Researcher: The target is the pyocin activator protein PrtN: MTGRTARNTNNLLSTKAMLAGMFGMKPCIPLDEIATEFLDISIKTAQRKARLNELPFPTFRLGISQKSPWYVNLDDLAIYIDERSSSARKAWQRAMI

The starting antibody Fv, numbered sequentially along its heavy (H:) and light (L:) chains, is: VH: QVQLVQSGAEVKKPGASVKVSCKAFGYTFTDYFIHWVRQAPGQGLEWVGWIDAEYGDTRYAQKFQGRVTMTRDTSISTAYMELSRLRSDDTAVYYCARSLGGSSGGIASWGQGTMVTVSS VL: DIQMTQSPSSVSASVGDRVTIACQASQYIFFELNWYQQRPGKAPQLLIYKASSLHSGVPSRFSGSGSGTDFTLTINSLQPEDFATYYCQQGYMGILTFGGGTKLEIK

In silico complex, binder last:
Amino acid sequence: MTGRTARNTNNLLSTKAMLAGMFGMKPCIPLDEIATEFLDISIKTAQRKARLNELPFPTFRLGISQKSPWYVNLDDLAIYIDERSSSARKAWQRAMI
Amino acid sequence: QVQLVQSGAEVKKPGASVKVSCKAFGYTFTDYFIHWVRQAPGQGLEWVGWIDAEYGDTRYAQKFQGRVTMTRDTSISTAYMELSRLRSDDTAVYYCARSLGGSSGGIASWGQGTMVTVSS
Amino acid sequence: DIQMTQSPSSVSASVGDRVTIACQASQYIFFELNWYQQRPGKAPQLLIYKASSLHSGVPSRFSGSGSGTDFTLTINSLQPEDFATYYCQQGYMGILTFGGGTKLEIK
């Protein structure tokens, strides 16, 4: 593995562990629980974006009903957080000497 | 059995518009998205856009913004794509296709294609 | 826009061969990648969705792998009907982009 790949794996494991603690050790997190805090949008907006596949991570329904709640895998949410943090670090570094 | 049946071939002059229809059979039309994908002769696949059959929301590829309009009529399970200000490089087979599931991310069932030829 | 780089553009192979086709996204797309087969004169057909899930009715000699930016379609033990053009397609955040295609020809 390259050094970059190994480092990303370590950060991802830490982020997964923290998210697992936040959401009761569930592998799938209801989208409604993260809409406001992580996405800064209303629950209704998050649900519409999930339907349109316009969220920045994969979402899915466990049931076949149109009323089934939307979910995100904990692993995918962790990846999203790490990618956003990586982008912000690059922008911050570019602005410094 | 899922089937999408498209309108027939069109020959158009530059500057004109074309409207292609796509009638759906064998499934609940409003449960899925309809994509439009084109393929110029000898070339690869190019996504044009999608429409949510239930709510009418649309998304278009940036290249087609301002020239394409996608609509549907749920009473006859039919989707439409209209492309305006045609030019010769719009010559292609235009496919309609149903989404894989209830989201816009993938395509499963394809229509037979509609050849649109733009020439002077 | 997300660019999809598909390689090789063509490959010659014999019946019974194992072939791999690669697809690379210009940014991270999770598992939002699908694979299609198009035979000459026909509409494309879905083979693999969400990077690795086999579509109904598709032979098990087809498989997909990868995530993030690097994805692979593998065809084990090529059959005569597998000589076609293959496309990858990303669907991240409601925008679809196809790769340039890989033409698989009989040697």
């Amino acid at each position: 593995m390259t050094g970059r790949t190994a480092r990303n794996t370590n950060n991802l494991l830490s982020t997964k562990a923290m998210l697992a603690g936040m959401f009761g050790m569930k592998p799938c997190i209801p989208l409604d629980e993260i809409a406001t805090e992580f996405l800064d949008i209303s629950i209704k907006t998050a649900q519409r974006k999930a339907r349109l596949n316009e969220l920045p991570f994969p979402t899915f329904r466990l049931g076949i009903s149109q009323k089934s709640p939307w979910y995100v895998n904990l692993d995918d949410l962790a990846i999203y957080i790490d990618e956003r943090s990586s982008s912000a670090r690059k922008a911050w570094q570019r602005a410094m000497i | 059995q899922v089937q999408l049946v498209q309108s027939g071939a069109e020959v158009k002059k530059p500057g004109a518009s074309v409207k292609v229809s796509c009638k759906a059979f064998g499934y609940t039309f409003t449960d899925y998205f309809i994509h439009w994908v084109r393929q110029a002769p000898g070339q690869g696949l190019e996504w044009v856009g999608w429409i949510d059959a239930e709510y009418g929301d649309t998304r278009y590829a940036q290249k087609f913004q301002g020239r394409v309009t996608m609509t549907r009529d749920t009473s006859i399970s039919t989707a439409y794509m209209e492309l305006s200000r045609l030019r010769s490089d719009d010559t292609a087979v235009y496919y309609c296709a149903r989404s894989l599931g209830g989201s816009s991310g993938g395509i499963a069932s394809w229509g037979q294609g509609t050849m649109v030829t733009v020439s002077s | 826009d997300i660019q999809m780089t598909q390689s090789p553009s063509s490959v010659s192979a014999s019946v019974g061969d194992r072939v791999t086709i690669a697809c690379q996204a210009s940014q991270y797309i999770f598992f939002e990648l699908n694979w299609y087969q198009q035979r000459p004169g026909k509409a494309p057909q879905l083979l693999i969705y969400k990077a690795s899930s086999l579509h109904s009715g598709v032979p098990s000699r087809f498989s997909g792998s990868g995530s993030g930016t690097d994805f692979t379609l593998t065809i084990n033990s090529l059959q005569p009907e597998d000589f076609a053009t293959y496309y990858c397609q990303q669907g991240y955040m409601g925008i679809l982009t196809f790769g340039g295609g890989t033409k698989l020809e009989i040697k």

Modeller: All the structures and effects here are predicted by a model, and none has been tested experimentally.

Researcher: What does H:G105L+L:F31Y do?

Modeller: Originally, H:G105 only grazes target N53, and L:F31 grazes target D76. Computed binding goes up, making this mutant the current lead. L:Y31 rests against target P58 and D76 and hydrogen-bonds to D76, while H:L105 finds no stable contact. The tyrosine hydroxyl is the likelier contributor, although the mutations are not separated.

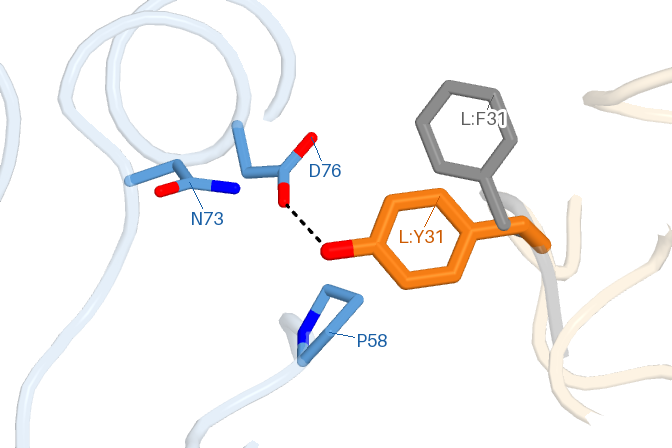
L:F31Y beside target P58, N73 and D76, with the old side chain gray, the new one orange and target residues blue. The close-ups each come from a single predicted structure, whose polar contacts are dashed; the description keeps to bonds found in a majority of the models.

Researcher: What about H:D57G?

Modeller: In CDR-H2, H:D57 forms a salt bridge with target R48 and touches L52. Predicted binding is reduced. Glycine holds neither contact, which suggests that an acidic side chain is useful beside this helical arginine.

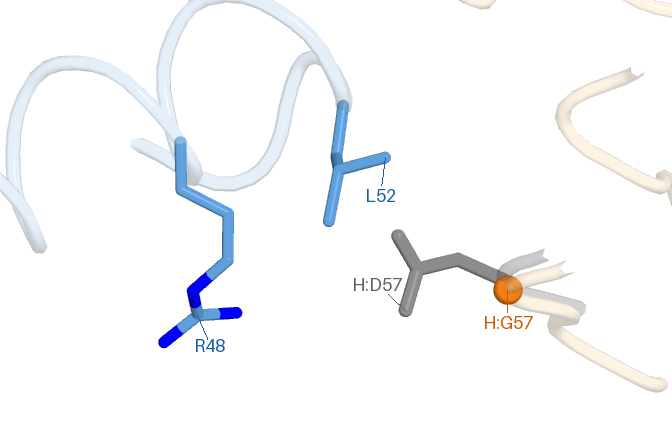
H:D57G with target R48 and L52.

Researcher: And L:Y92I, in CDR-L3?

Modeller: L:Y92 lies against target P56 and hydrogen-bonds to its backbone. Computed binding falls sharply, and no reliable bound arrangement emerges. Isoleucine lacks both a flat ring to lay against proline and a side-chain hydrogen-bond donor, and either loss could matter.

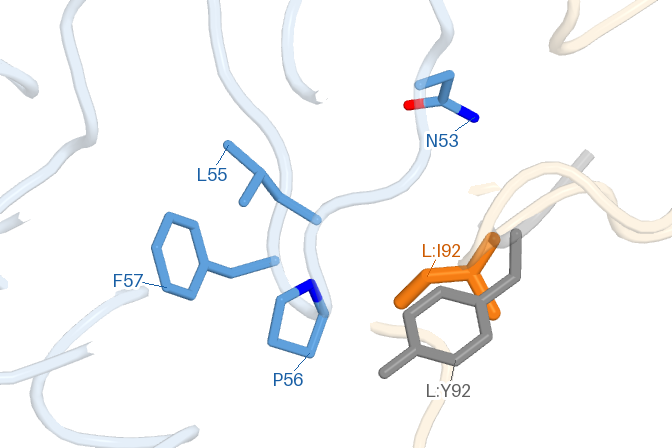
L:Y92I near target N53, L55, P56 and F57.

Researcher: How does L:E32W fare?

Modeller: L:E32, in CDR-L1, contacts target P58. The mutant underperforms in silico. Tryptophan touches both P58 and N53, but hydrogen bonds from L:G91 to target N53 and from H:S104 to the target L52 backbone disappear. The bulky ring seems to rearrange its neighbours, and new heavy-chain polar contacts apparently do not compensate.

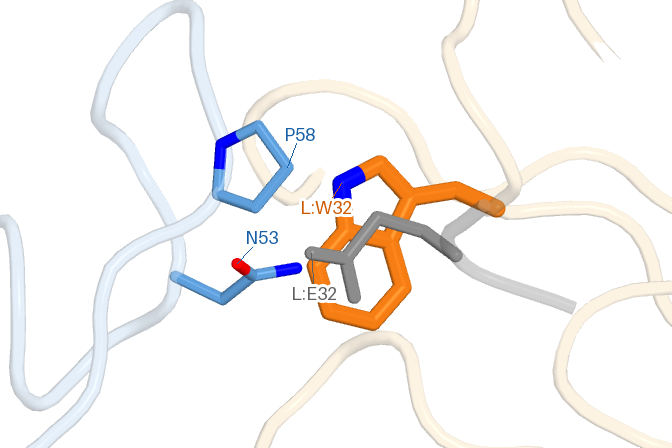
L:E32W with target N53 and P58.

Researcher: What happens with H:R59Q+L:G94H?

Modeller: H:R59 makes a salt bridge with target E54, though it also sits near the like-charged R48. L:G94 shares a backbone-to-backbone hydrogen bond with target N53. Predicted binding is greatly reduced, with no dependable placement of the antibody. Glutamine removes the charge that pairs with E54, and histidine may crowd a close backbone approach. Either could be responsible.

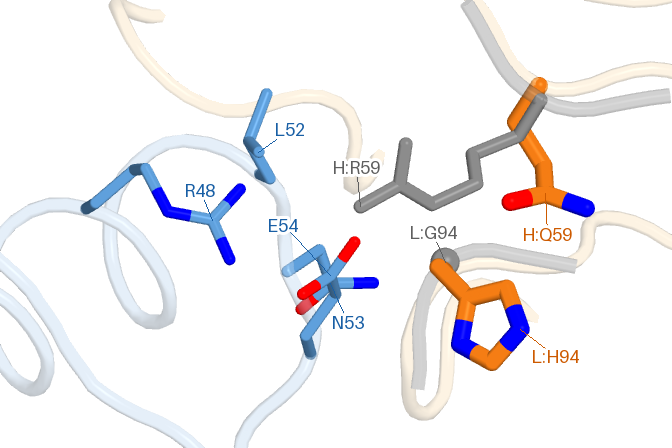
H:R59Q+L:G94H around target R48, L52, N53 and E54.

Researcher: And H:R59I+L:Y28S?

Modeller: H:R59 pairs with target E54 as before, while L:Y28 leans on target I79. This pair is predicted to diminish binding severely, and the complex is too uncertain to assign contacts. Losing the salt bridge would fit both mutants at H:59, but each carries another mutation, and here serine may leave I79 uncovered.

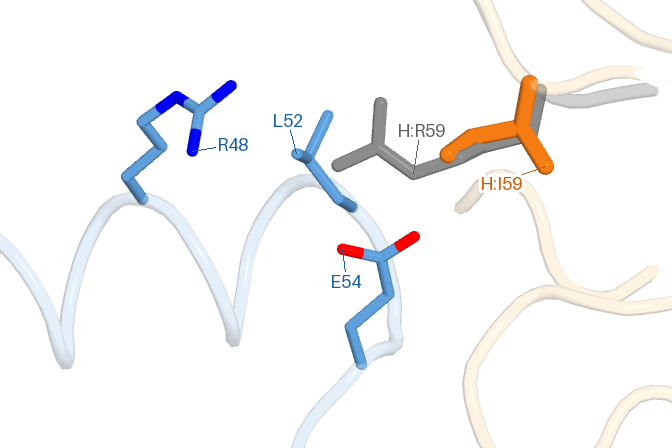
H:R59I laid onto the earlier design's pose, with target R48, L52 and E54.

Researcher: What does H:S104F+L:E32N give?

Modeller: H:S104, in CDR-H3, hydrogen-bonds to the backbone of target L52, and L:E32 touches target P58. Computed binding goes down. Phenylalanine settles against target N53, which the asparagine only brushes. That packing probably fails to repay the lost contacts, though I cannot divide the cost between the mutations.

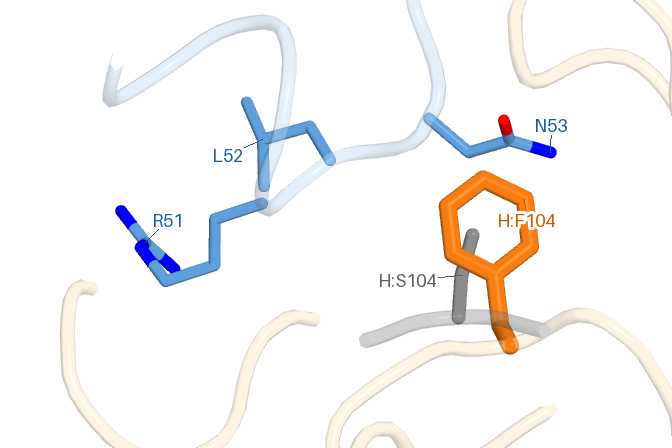
H:S104F beside target R51, L52 and N53.

Researcher: How about L:F30L+L:Y31N?

Modeller: L:F30 spans target F57, P58, D76, I79 and Y80, while L:Y31 touches P58 and hydrogen-bonds to D76. The mutant underperforms badly in silico and yields no trustworthy pose. Replacing both rings with smaller side chains plausibly leaves this largely hydrophobic patch poorly filled.

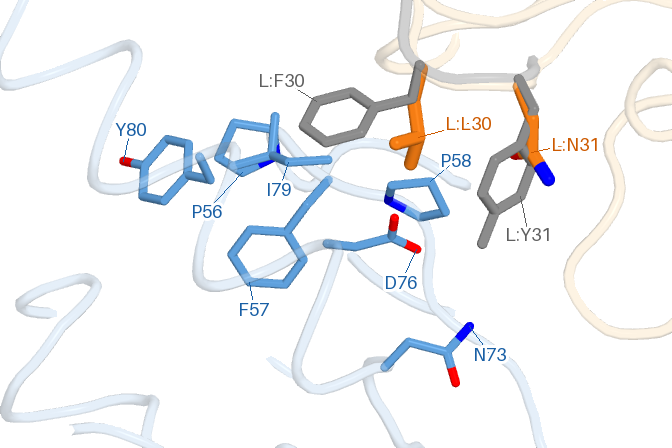
L:F30L+L:Y31N laid onto the earlier design's pose, near target F57, P58, D76, I79 and Y80.

Researcher: What about H:S103Q?

Modeller: H:S103 makes only glancing contact with target R51. Predicted binding is improved, and this becomes the current lead. Glutamine lies against target R51 and W70 and hydrogen-bonds to T59 and the A50 backbone. Its extra length probably brings the amide to partners that serine cannot reach.

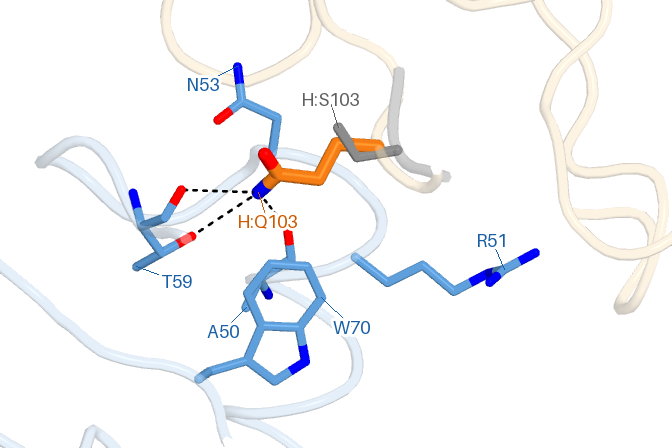
H:S103Q among target A50, R51, N53, T59 and W70.

Researcher: And H:D57E+H:S104P?

Modeller: H:D57 pairs with target R48, and H:S104 hydrogen-bonds to the target L52 backbone. The combination outperforms in silico and takes over as the current lead. Glutamate keeps the salt bridge, while proline trades the hydrogen bond for packing against target L52 and N53. Proline may also stiffen CDR-H3, but neither mutation can be credited alone.

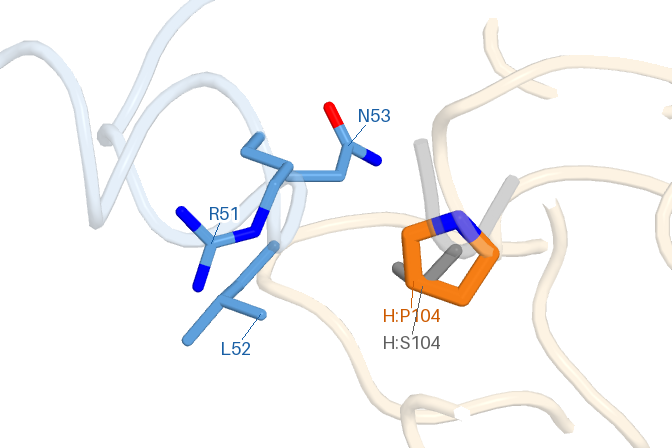
H:S104P with target R51, L52 and N53.

Researcher: What does L:F30S do?

Modeller: In the current lead, L:F30 covers target F57, P58, D76 and I79. Computed binding drops. Serine retains only P58, and the neighbouring L:Y31 loses a hydrogen bond it had been making to target N73. A small polar residue seems unable to fill this site or support its neighbour.

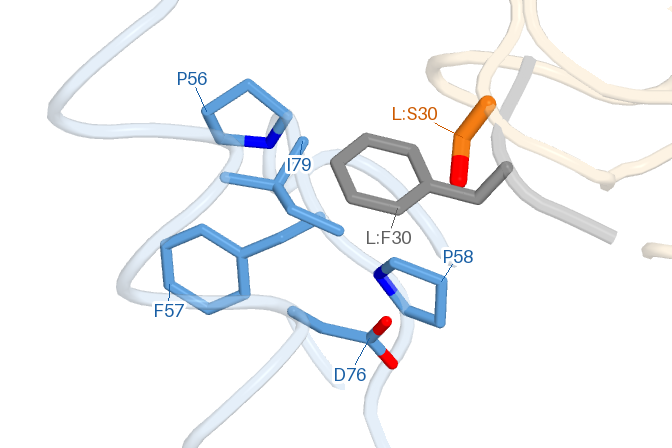
L:F30S facing target P56, F57, P58, D76 and I79.

Researcher: How does H:F33R+L:F30Y compare?

Modeller: H:F33, in CDR-H1, rests on target R51 and L52, and L:F30 covers the patch just described. Predicted binding is far lower. Tyrosine keeps the contacts of L:F30, whereas arginine exchanges packing for hydrogen bonds to target N53 and the R51 backbone. H:Q103 also loses its hold on target A50, R51 and T59. This points toward the arginine, without clearing the tyrosine.

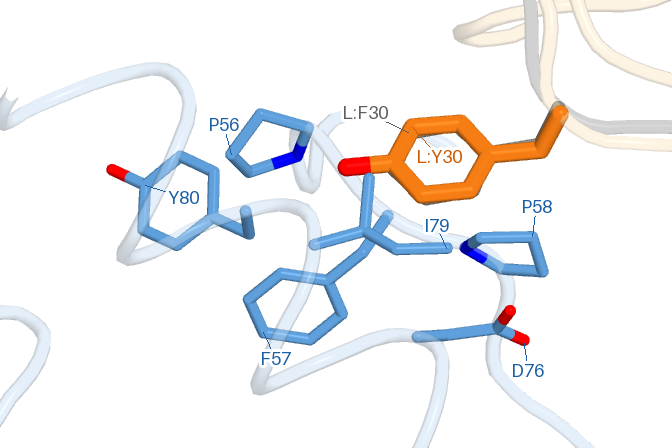
L:F30Y with target P56, F57, P58, D76, I79 and Y80.

Researcher: What about H:P104S+L:Y31F, which restores two starting residues?

Modeller: H:P104 sits against target L52 and N53. L:Y31 touches target P58 and hydrogen-bonds to N73 and D76. The pair is predicted to diminish binding. Serine regains its bond to the L52 backbone, and phenylalanine keeps only P58. That is consistent with a useful role for the hydroxyl, the proline or both.

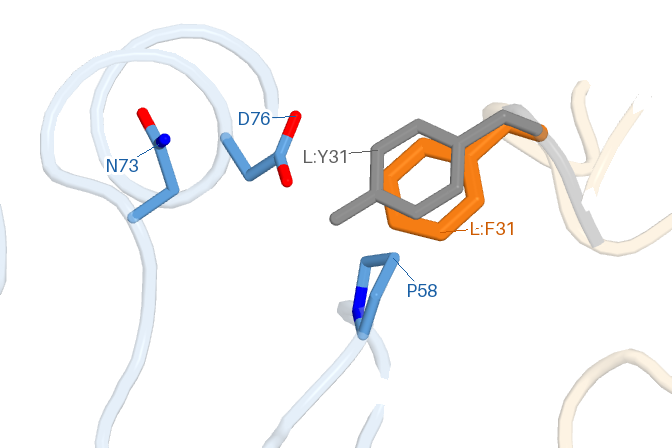
L:Y31F beside target P58, N73 and D76.

Researcher: And L:F30M?

Modeller: This again replaces the ring lying on target F57, P58, D76 and I79. The mutant underperforms in silico. Methionine reaches the same residues, so those contacts alone do not explain it. Nearby, however, L:Y31 loses its bond to target N73, L:E32 leaves target P58, and L:Y28 shifts from target I79 to E83. A rigid ring may seat CDR-L1 better than a flexible chain does.

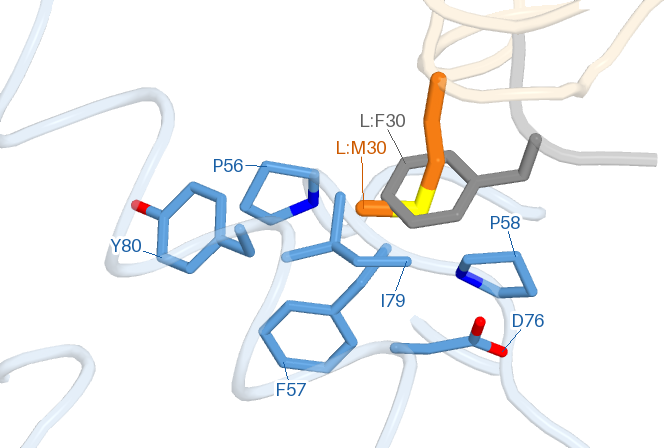
L:F30M near target P56, F57, P58, D76 and I79.

Researcher: What happens with H:Q103L+L:Y31N?

Modeller: H:Q103 hydrogen-bonds to target A50 and T59 and touches R51, N53 and W70. L:Y31 engages target P58, N73 and D76. Computed binding declines. Leucine retains only R51, asparagine scarcely reaches P58, and H:F33 loses contact with target R51. Both sites probably need reach together with polarity, as leucine has no polar tip and asparagine is short.

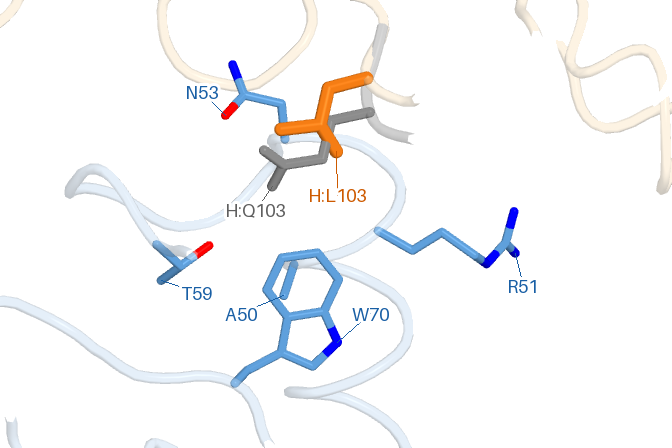
H:Q103L among target A50, R51, N53, T59 and W70.

Researcher: How about L:Y28A+L:G94F?

Modeller: L:Y28 contacts target I79, and the L:G94 backbone bonds to that of target N53. Predicted binding is reduced steeply, leaving no credible docked structure. Both mutants that enlarge L:G94 fare this way, hinting at a lack of room. The same holds for both that shrink L:Y28, so the cause stays unresolved.

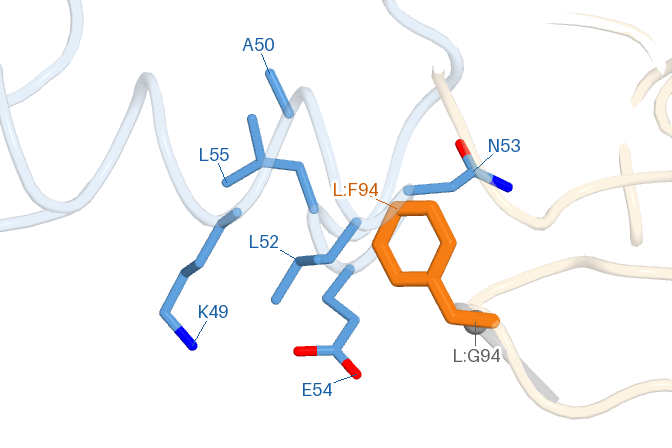
L:G94F laid onto the earlier design's pose, near target L52, N53, E54 and L55.

Researcher: Which design comes out best overall?

Modeller: It carries H:D57E+H:S103Q+H:S104P+H:G105L+L:F31Y. Its computed binding is far better than that of the starting antibody, and its interface is predicted with moderate confidence.

Its sequence is: VH: QVQLVQSGAEVKKPGASVKVSCKAFGYTFTDYFIHWVRQAPGQGLEWVGWIDAEYGETRYAQKFQGRVTMTRDTSISTAYMELSRLRSDDTAVYYCARSLGGQPLGIASWGQGTMVTVSS VL: DIQMTQSPSSVSASVGDRVTIACQASQYIFYELNWYQQRPGKAPQLLIYKASSLHSGVPSRFSGSGSGTDFTLTINSLQPEDFATYYCQQGYMGILTFGGGTKLEIK

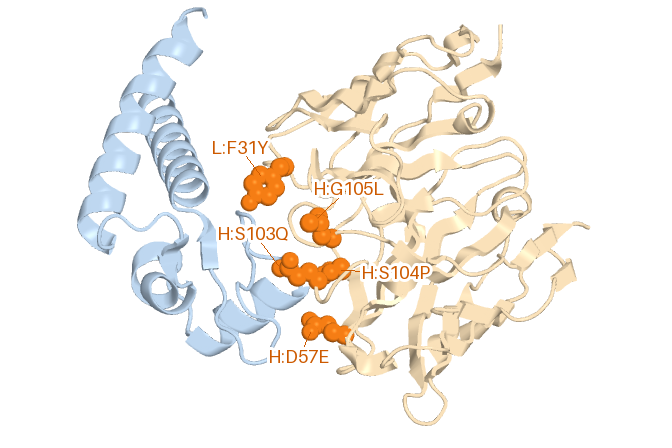
The whole final complex, with the target pale blue, the binder pale orange and side chains that differ from the start as orange spheres.

Researcher: So what does this target want from a binder?

Modeller: Over target F57, P58, D76 and I79, the predictions favor an aromatic CDR-L1. Phenylalanine at L:30 is preferred to serine or methionine, and tyrosine at L:31 offers a hydroxyl to target N73 and D76. In CDR-L3, they favor keeping L:Y92 against target P56.

Around the target helix bearing R48 to L52, they favor a long polar glutamine at H:103 and an acid at H:57 facing R48. Support for proline at H:104, phenylalanine at H:33, arginine at H:59 opposite target E54, and tyrosine at L:28 and glycine at L:94 comes only from paired mutations, as it does for L:Y31, so those preferences are less certain.

The predictions argue against shrinking the contacting aromatics, removing the charges that form salt bridges, or putting bulky rings near target N53, as at L:32 and possibly L:94 and H:104. A mutation that adds a contact can still lower predicted binding, apparently by displacing the hydrogen bonds around it.